Client: The target is the gamma-glutamylcyclotransferase AIG2-like domain-containing protein from Chitinophagaceae.

Target sequence: MTNLMQPDIYRLFVYGSLRSGFHNSVYNYISRYFVFDGMGTVQGKLFDMGEYPAAIPCTEEYFIIGELYHIAQVEEFGWVMEQLDDYEGLLVEPGGIPLYRRELVNVLFKNTAVTSWMYWYNRPVTNEPRIESGDYVAYKMRIGK

Starting minibinder: MKRRFELFLRDPDNRLSFFEFDLEGTLEEVAEIIEKLLEIVAPLLDPDATVSVEDNESGGREYKTLTVRGKDGSPLIRVAVREIN

A model of the two together, with the target as the first chain:
């Protein structure tokens, strides 16, 4: 009997505050370690939680627009992702519920599926508005944020 | 001889800052300095706050994580520091 490990995937798909369109200190951190590959989409619904987005997986034909990156130095991946996991609220108090969770997804990139890490929202979405375009950066620019 | 360090700081407002600096000393000595600074700051955030230090490793490289936790266990500040070349 063999326990199968997940393949080593060194890509990150970002759709929210980590995207280049925000030009913040977190993006400066991303660009230090990651190389931008281009735009892609992931099947899912996007919601406006006020201060951050909520991406929820779905089986319907809704898509989230984002940016695909790969790590420049693979040995750095664990270190970098731990800091991003903390920033994204995955490292919580005992008994707490993480704000986001990180999972492997298929990203539609240049008409092909590419496996990548992505942060999904990990708490309930109830009455928050859906971002119909799937594009958080465009959405925030339109509402003046 | 100075060694080079990389440090991440996540503050109570969830703002991420990073720094690179040179210091004569080991990672352990740098972590001790940071721990003492956090012990000064922690009571100002929460009188019942605690400071902890953890030893970690990633990619074959040691690093230290220092966390200030409030009364409810919430991580109010997190510092991660490692030596780089």
């Amino acid at each position: 009997m063999t326990n199968l490990m997940q393949p080593d995937i060194y890509r990150l798909f970002v759709y929210g505050s980590l995207r280049s369109g925000f030009h913040n200190s977190v993006y400066n951190y991303i660009s230090r370690y990651f190389v931008f590959d281009g735009m892609g989409t992931v099947q899912g619904k996007l919601f406006d939680m006020g201060e951050y987005p909520a991406a929820i997986p779905c089986t319907e034909e809704y898509f989230i627009i984002g940016e695909l990156y790969h790590i420049a130095q693979v040995e750095e991946f664990g270190w970098v992702m731990e800091q991003l996991d903390d920033y994204e609220g995955l490292l919580v108090e005992p008994g707490g519920i993480p704000l986001y969770r990180r999972e492997l997804v298929n990203v539609l990139f240049k008409n092909t599926a590419v496996t990548s890490w992505m942060y999904w929202y990990n708490r309930p979405v109830t009455n928050e508005p859906r971002i119909e375009s799937g594009d958080y950066v465009a959405y925030k620019m339109r509402i003046g944020k | 001889m100075k060694r080079r360090f990389e440090l991440f700081l996540r503050d109570p407002d969830n703002r991420l800052s990073f720094f690179e600096f040179d210091l004569e000393g080991t990672l352990e000595e740098v972590a001790e300095i940071i721990e003492k600074l956090l012990e000064i700051v922690a009571p100002l955030l929460d009188p019942d706050a605690t400071v902890s230090v953890e030893d970690n490793e990633s990619g074959g490289r040691e690093y230290k994580t220092l966390t200030v936790r409030g009364k409810d266990g919430s991580p109010l500040i997190r510092v991660a520091v490692r030596e780089i070349n």

Consultant: Every structure and outcome discussed here is a computational prediction, not an assay measurement.

Client: The first round is R10Y. Arg10, on the binder's first strand, lies against the target's Asp86 and forms a salt bridge with it. How does tyrosine fare?

Consultant: It is far inferior by the score, so the starting sequence remains the working design. Tyr10 rests against the target's Tyr87 instead of Asp86, and the binder's Arg78 loses its links to the target's Glu82 and Gln83. The bulky ring probably disturbs this polar patch.

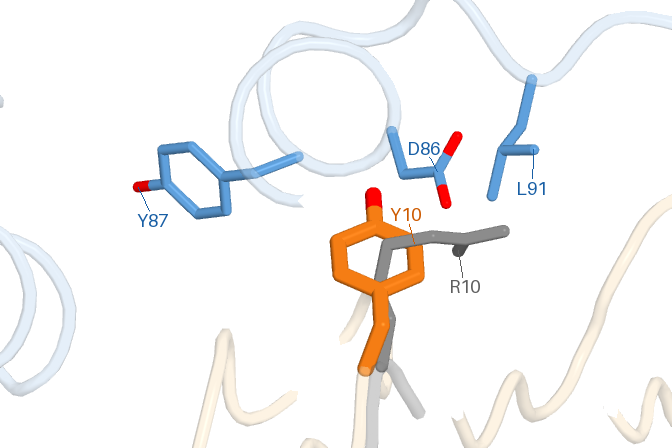
R10Y, with the old side chain gray, the new one orange, and the target's Asp86, Tyr87 and Leu91 blue. Throughout, dashed lines are the polar contacts of just the one model drawn; the text counts only contacts that most of the models share.

Client: What about A80S, on the fifth strand, where alanine sits against the target's Trp79?

Consultant: The modelled interface is about as good as before, and alanine stays. Ser80 still meets Trp79 and hydrogen-bonds to the target's Gln83, but the binder's Arg78 gives up its own bond to that residue. One hydrogen bond may simply substitute for another.

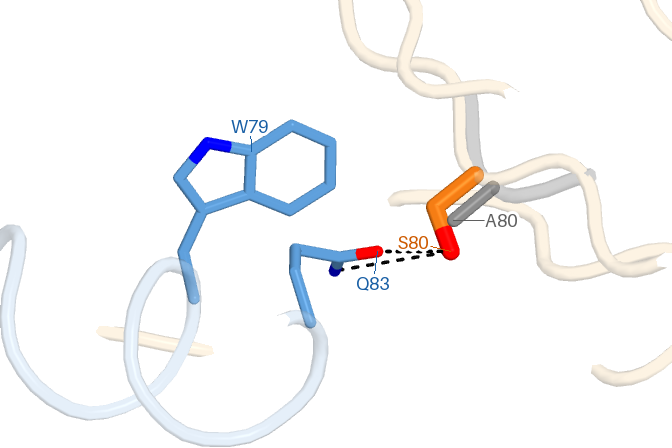
A80S beside the target's Trp79 and Gln83.

Client: On the binder's fourth strand, Tyr63 contacts the target's Trp79 and Glu82, hydrogen-bonding to the latter. What does Y63R do?

Consultant: It is computed to be roughly neutral and is not kept. Arg63 retains the Trp79 contact and forms a salt bridge with Glu82, while the binder's Pro75 meets the target's Leu91 and Val92. Arginine seems to serve both of tyrosine's partners comparably well.

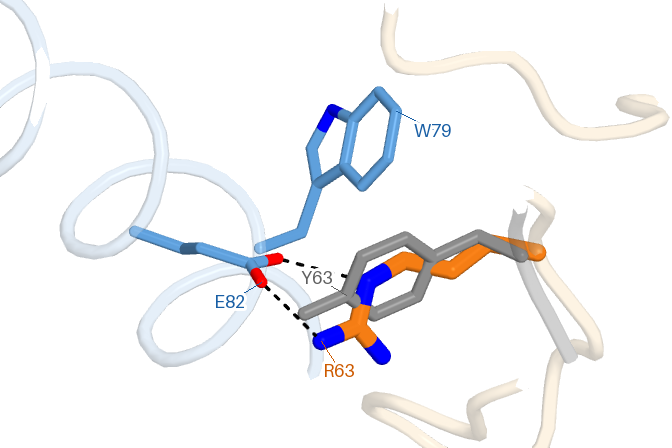
Y63R with the target's Trp79 and Glu82.

Client: R82Q changes a fifth-strand arginine that pairs with the target's Glu76 and leans on its Trp79. What follows?

Consultant: The modelled interface deteriorates, so arginine remains. Gln82 keeps the Trp79 contact but has no charge for a salt bridge. The binder's Arg61 pairs with Glu76 instead, apparently without making up the loss.

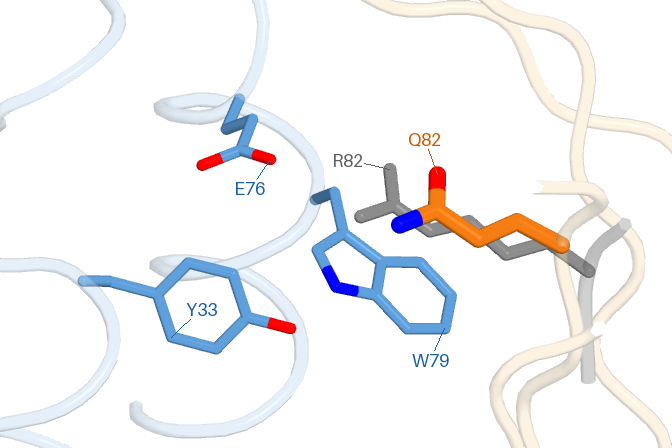
R82Q among the target's Tyr33, Glu76 and Trp79.

Client: R10N returns to the binder arginine paired with the target's Asp86. How does asparagine compare?

Consultant: The two are about level by the score, and Arg10 stays. Asn10 touches Asp86 and hydrogen-bonds to it. Elsewhere, the binder's Pro75 gains the target's Leu91 and Val92, while the binder's Leu16 loses the target's Tyr87. Taken with R10Y, this suggests that a polar contact with Asp86 matters more than the positive charge itself.

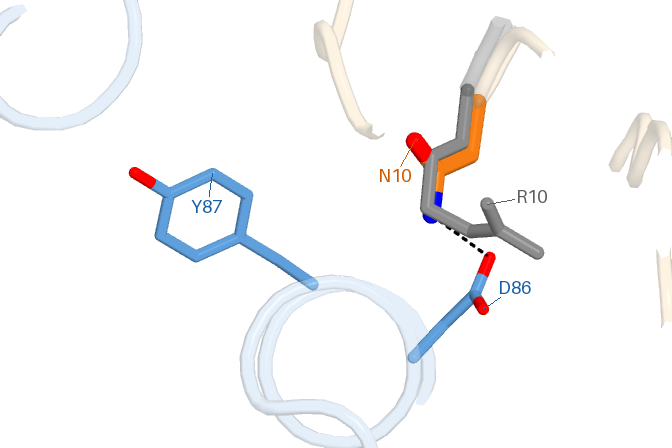
R10N near the target's Asp86 and Tyr87.

Client: Thr67, on the binder's fourth strand, has no consistent contact with the target. What happens with T67I?

Consultant: This replacement is computed to be favorable and enters the working design. Ile67 only grazes the target's Leu91, but the binder's Arg69 now hydrogen-bonds to the backbone of the target's Val92, and Pro75, in a binder loop, settles against both residues. Isoleucine suits a strand and adds nonpolar surface, which may help seat this target loop. The Pro75 contacts also appear in neutral rounds, so they are unlikely to be the whole explanation.

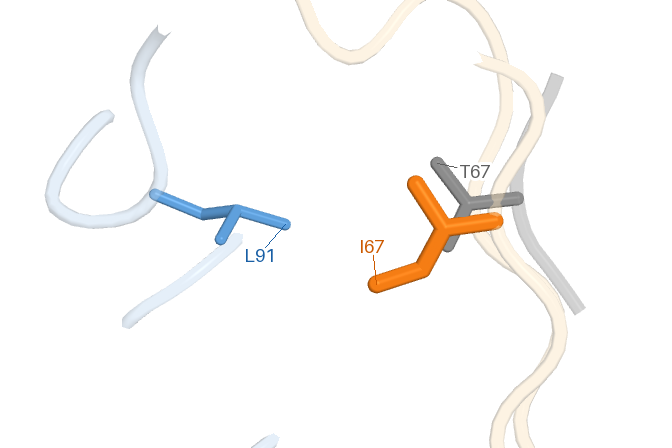
T67I and the target's Leu91.

Client: And V81Y, where the fifth-strand valine only brushes the target's Trp79?

Consultant: There is little difference by the score, so valine is retained. Tyr81 makes equally scant contact. Several contacts are gained elsewhere, including the binder's Ile67 against the target's Leu91, while the binder's Asn14 loses its hydrogen bond to the backbone of the target's Tyr87. These shifts may offset one another.

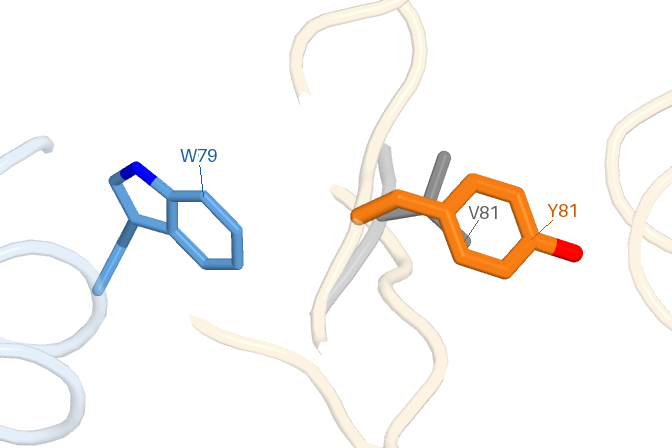
V81Y and the target's Trp79.

Client: Glu6, on the binder's first strand, hydrogen-bonds to the target's Tyr33 and Trp79 and lies against that tryptophan. What is the outcome of E6I?

Consultant: The modelled interface deteriorates sharply, and glutamate stays. Ile6 contacts the target's Arg32 instead, and the binder's Arg69 and Pro75 lose their hold on the target loop. Tyrosine and tryptophan both carry hydrogen-bond donors, and isoleucine's inability to accept from them probably contributes to the penalty.

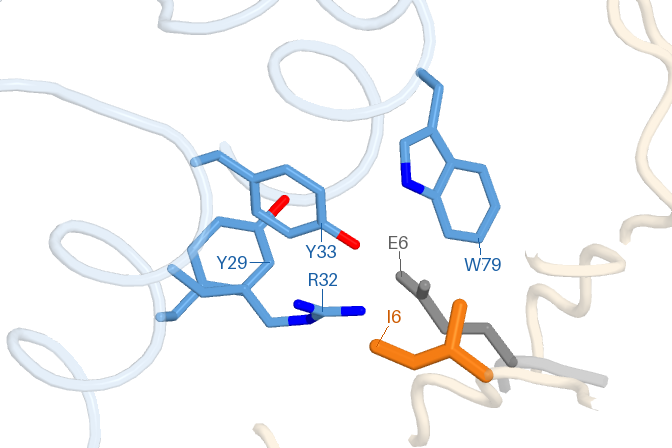
E6I among the target's Tyr29, Arg32, Tyr33 and Trp79.

Client: In the working design, Tyr63 rests against the target's Trp79 and Glu82. How does Y63H come out?

Consultant: It is superior by the score and is carried forward with T67I. His63 keeps both contacts and makes a hydrogen bond to Glu82 that tyrosine lacks at this stage, although the binder's Glu6 loses its bond to Trp79. The smaller ring may place its donor more suitably than tyrosine or the flexible arginine does.

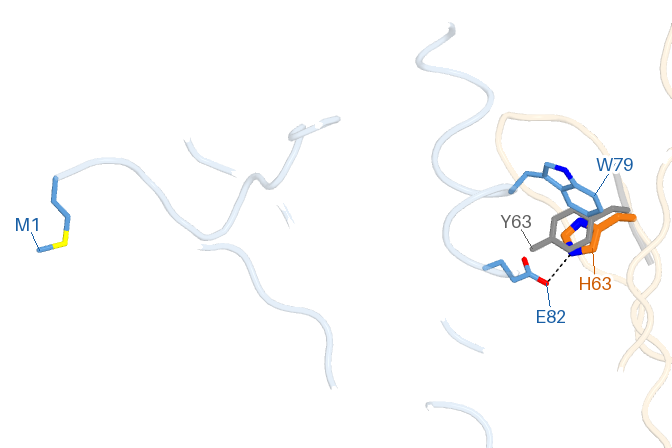
Y63H with the target's Met1, Trp79 and Glu82.

Client: Arg78, on the binder's fifth strand, forms a salt bridge with the target's Glu82, hydrogen-bonds to its Gln83 and touches its Asp86. What does R78E give?

Consultant: It is computed to be strongly unfavorable, so arginine remains. The binder cannot be placed reliably on the target, leaving no new contacts to describe. The likely cause is repulsion, since the replacement puts a negative charge beside two acidic target residues.

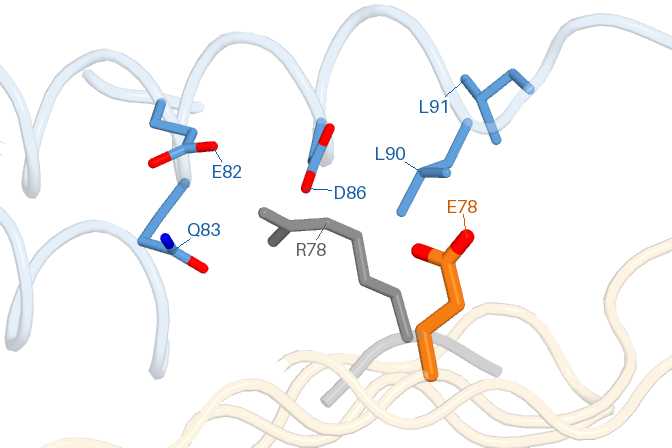
R78E with the target's Glu82, Gln83, Asp86, Leu90 and Leu91.

Client: F18E replaces a second-strand phenylalanine that lies against the target's Tyr29 and Arg32. What is the effect?

Consultant: The modelled interface holds about steady, and the replacement is not adopted. Glu18 loses Tyr29 but stays against Arg32 and forms a salt bridge with it. The charge pairing plausibly compensates for the missing ring.

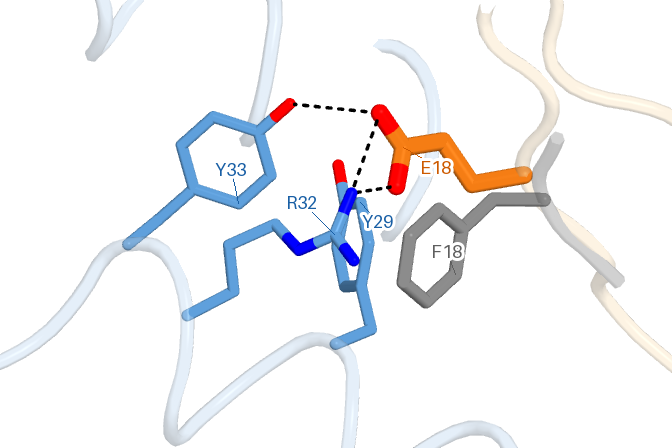
F18E beside the target's Tyr29, Arg32 and Tyr33.

Client: Phe8, on the binder's first strand, nestles among the target's Tyr29, Tyr33, Trp79 and Gln83. What about F8L?

Consultant: Leucine is greatly inferior by the score, so Phe8 stays. Leu8 reaches the same residues except Tyr33. Other contacts rearrange, with the binder's Glu6 no longer lying against Trp79 and its Arg69 losing the bond to the target's Val92. This aromatic cluster appears to need a broad, flat ring, beyond mere hydrophobicity.

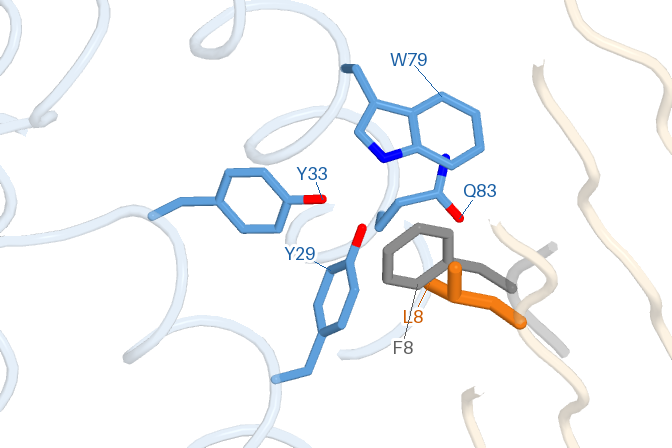
F8L among the target's Tyr29, Tyr33, Trp79 and Gln83.

Client: Back at the binder's Phe18, with its contacts to the target's Tyr29 and Arg32, how does F18Q fare?

Consultant: It is computed to make little difference, and phenylalanine remains. Gln18 touches only Arg32. The binder's Glu20 loses its salt bridge to that residue, while its Glu6 regains a hydrogen bond to the target's Trp79. Both replacements at position 18 suggest that the ring is dispensable there.

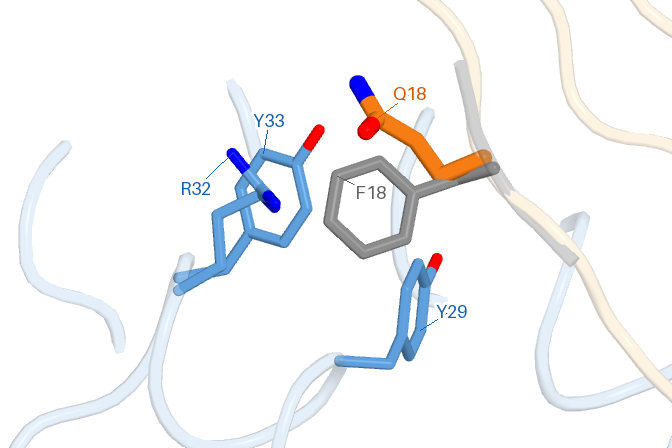
F18Q near the target's Tyr29, Arg32 and Tyr33.

Client: What of E20W, at the second-strand glutamate that pairs with the target's Arg32?

Consultant: That is computed to be unfavorable and is set aside. Trp20 merely skims the target's Arg32 and Tyr33, and the binder's Phe8 loses contact with the target's Trp79. A salt bridge seems to be traded for a large ring with little to rest on.

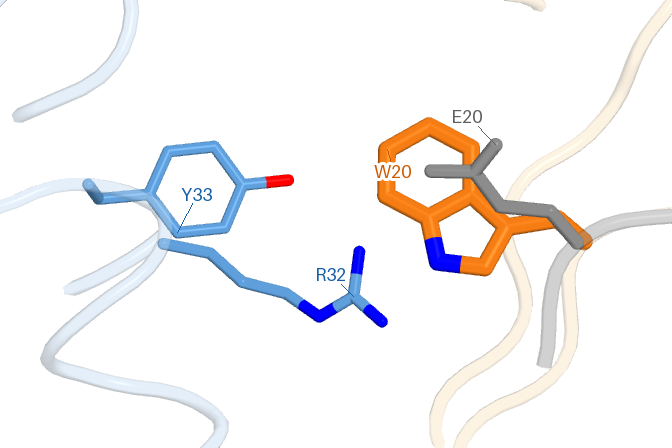
E20W with the target's Arg32 and Tyr33.

Client: This round applies E6I to the design carrying His63. Here the binder's Glu6 hydrogen-bonds to the target's Tyr33 and lies against its Trp79. What is the result?

Consultant: Again it is far inferior by the score, and Glu6 is kept. Ile6 has only glancing contact with the target's Arg32, Tyr33 and Trp79, and the binder's Arg69 again loses its bond to the target's Val92. The Tyr33 hydrogen bond and the close Trp79 contact vanish in both backgrounds, which points to their importance.

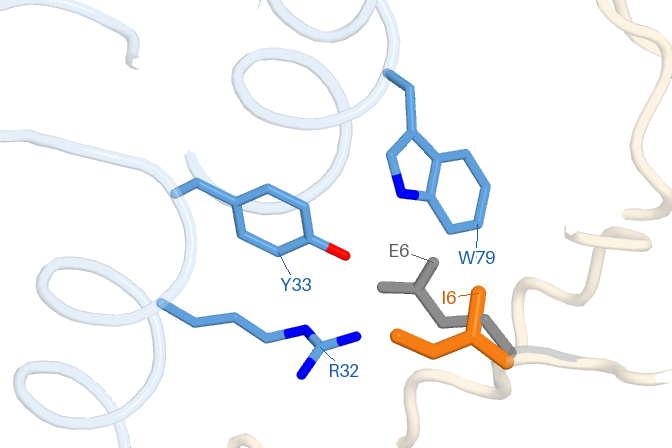
E6I beside the target's Arg32, Tyr33 and Trp79.

Client: Leu16, on the binder's second strand, touches the target's Tyr29 and makes a backbone hydrogen bond to the target's Ser25. What does L16I do?

Consultant: The modelled interface improves, and Ile16 joins the working design. It preserves the backbone bond and fits against the target's Ser25, Val26, Tyr29 and Tyr87. The binder's Glu6 also gains a salt bridge to the target's Arg32 and a hydrogen bond to its Trp79, though the binder's Phe8 loses Trp79. Branching closer to the backbone probably lets the same volume fit this surface more snugly.

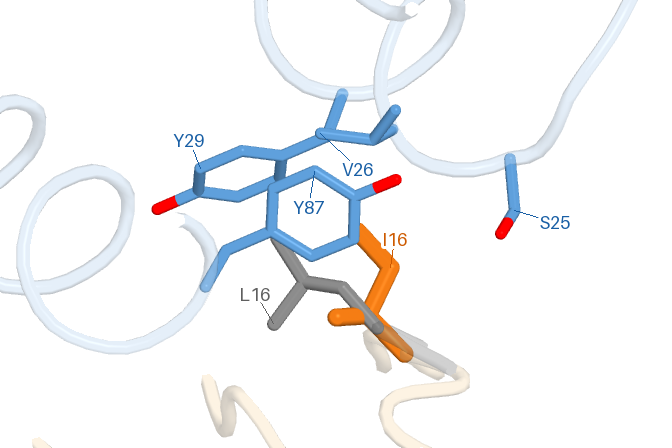
L16I among the target's Ser25, Val26, Tyr29 and Tyr87.

Client: The binder's Phe8 now contacts the target's Tyr29 and Gln83. How does F8N compare?

Consultant: It is computed to be highly unfavorable, so phenylalanine stays. Asn8 touches Gln83 and hydrogen-bonds to it but loses Tyr29, and the binder's Asn14, Ile16 and Phe18 also shed contacts. As with leucine, removing the ring seems to unsettle the surrounding interface.

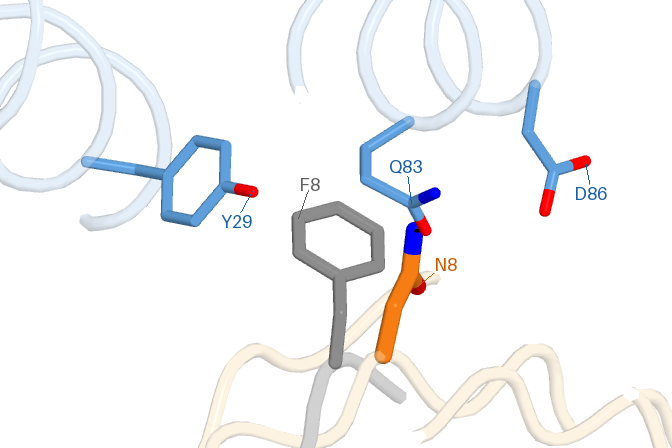
F8N with the target's Tyr29, Gln83 and Asp86.

Client: Which design is best overall?

Consultant: The one carrying T67I+Y63H+L16I. It is far superior to the start by the score, and its interface is predicted with confidence.

Final sequence: MKRRFELFLRDPDNRISFFEFDLEGTLEEVAEIIEKLLEIVAPLLDPDATVSVEDNESGGREHKTLIVRGKDGSPLIRVAVREIN

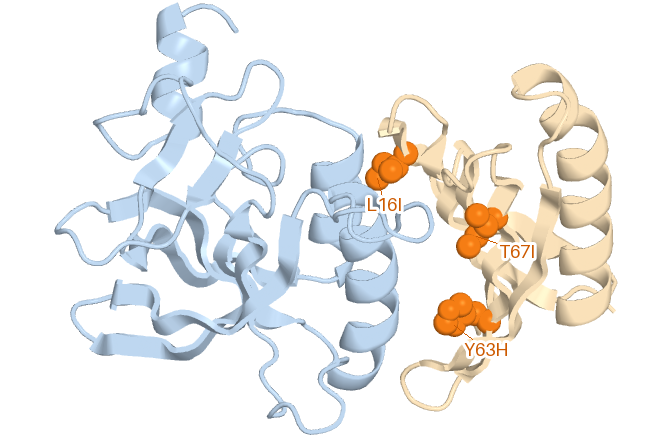
The whole final complex, with the target pale blue, the binder pale orange, and the side chains changed by T67I+Y63H+L16I as orange spheres.

Client: What does this target want from a binder?

Consultant: The predictions favor strands that meet the target's helices with closely fitted nonpolar side chains and matching charges. On the binder, that means an aromatic ring at position 8 against the target's Tyr29 and Gln83, and isoleucine at 16 against its Val26, Tyr29 and Tyr87. Glutamate is favored at 6 for the target's Tyr33 and Trp79, and at 20 for its Arg32. Facing the acidic stretch of Glu76, Glu82 and Asp86 on the target, the binder does best with arginines at 78 and 82, histidine at 63, and arginine or asparagine at 10. Isoleucine at 67 appears to help the binder's Arg69 and Pro75 engage the target loop.

Binder positions 18, 80 and 81 tolerate the replacements tried, without predicted gain. The predictions argue against removing the ring at 8, putting isoleucine at 6, reversing the charge at 78, neutralizing it at 82, or placing bulky aromatics at 10 or 20.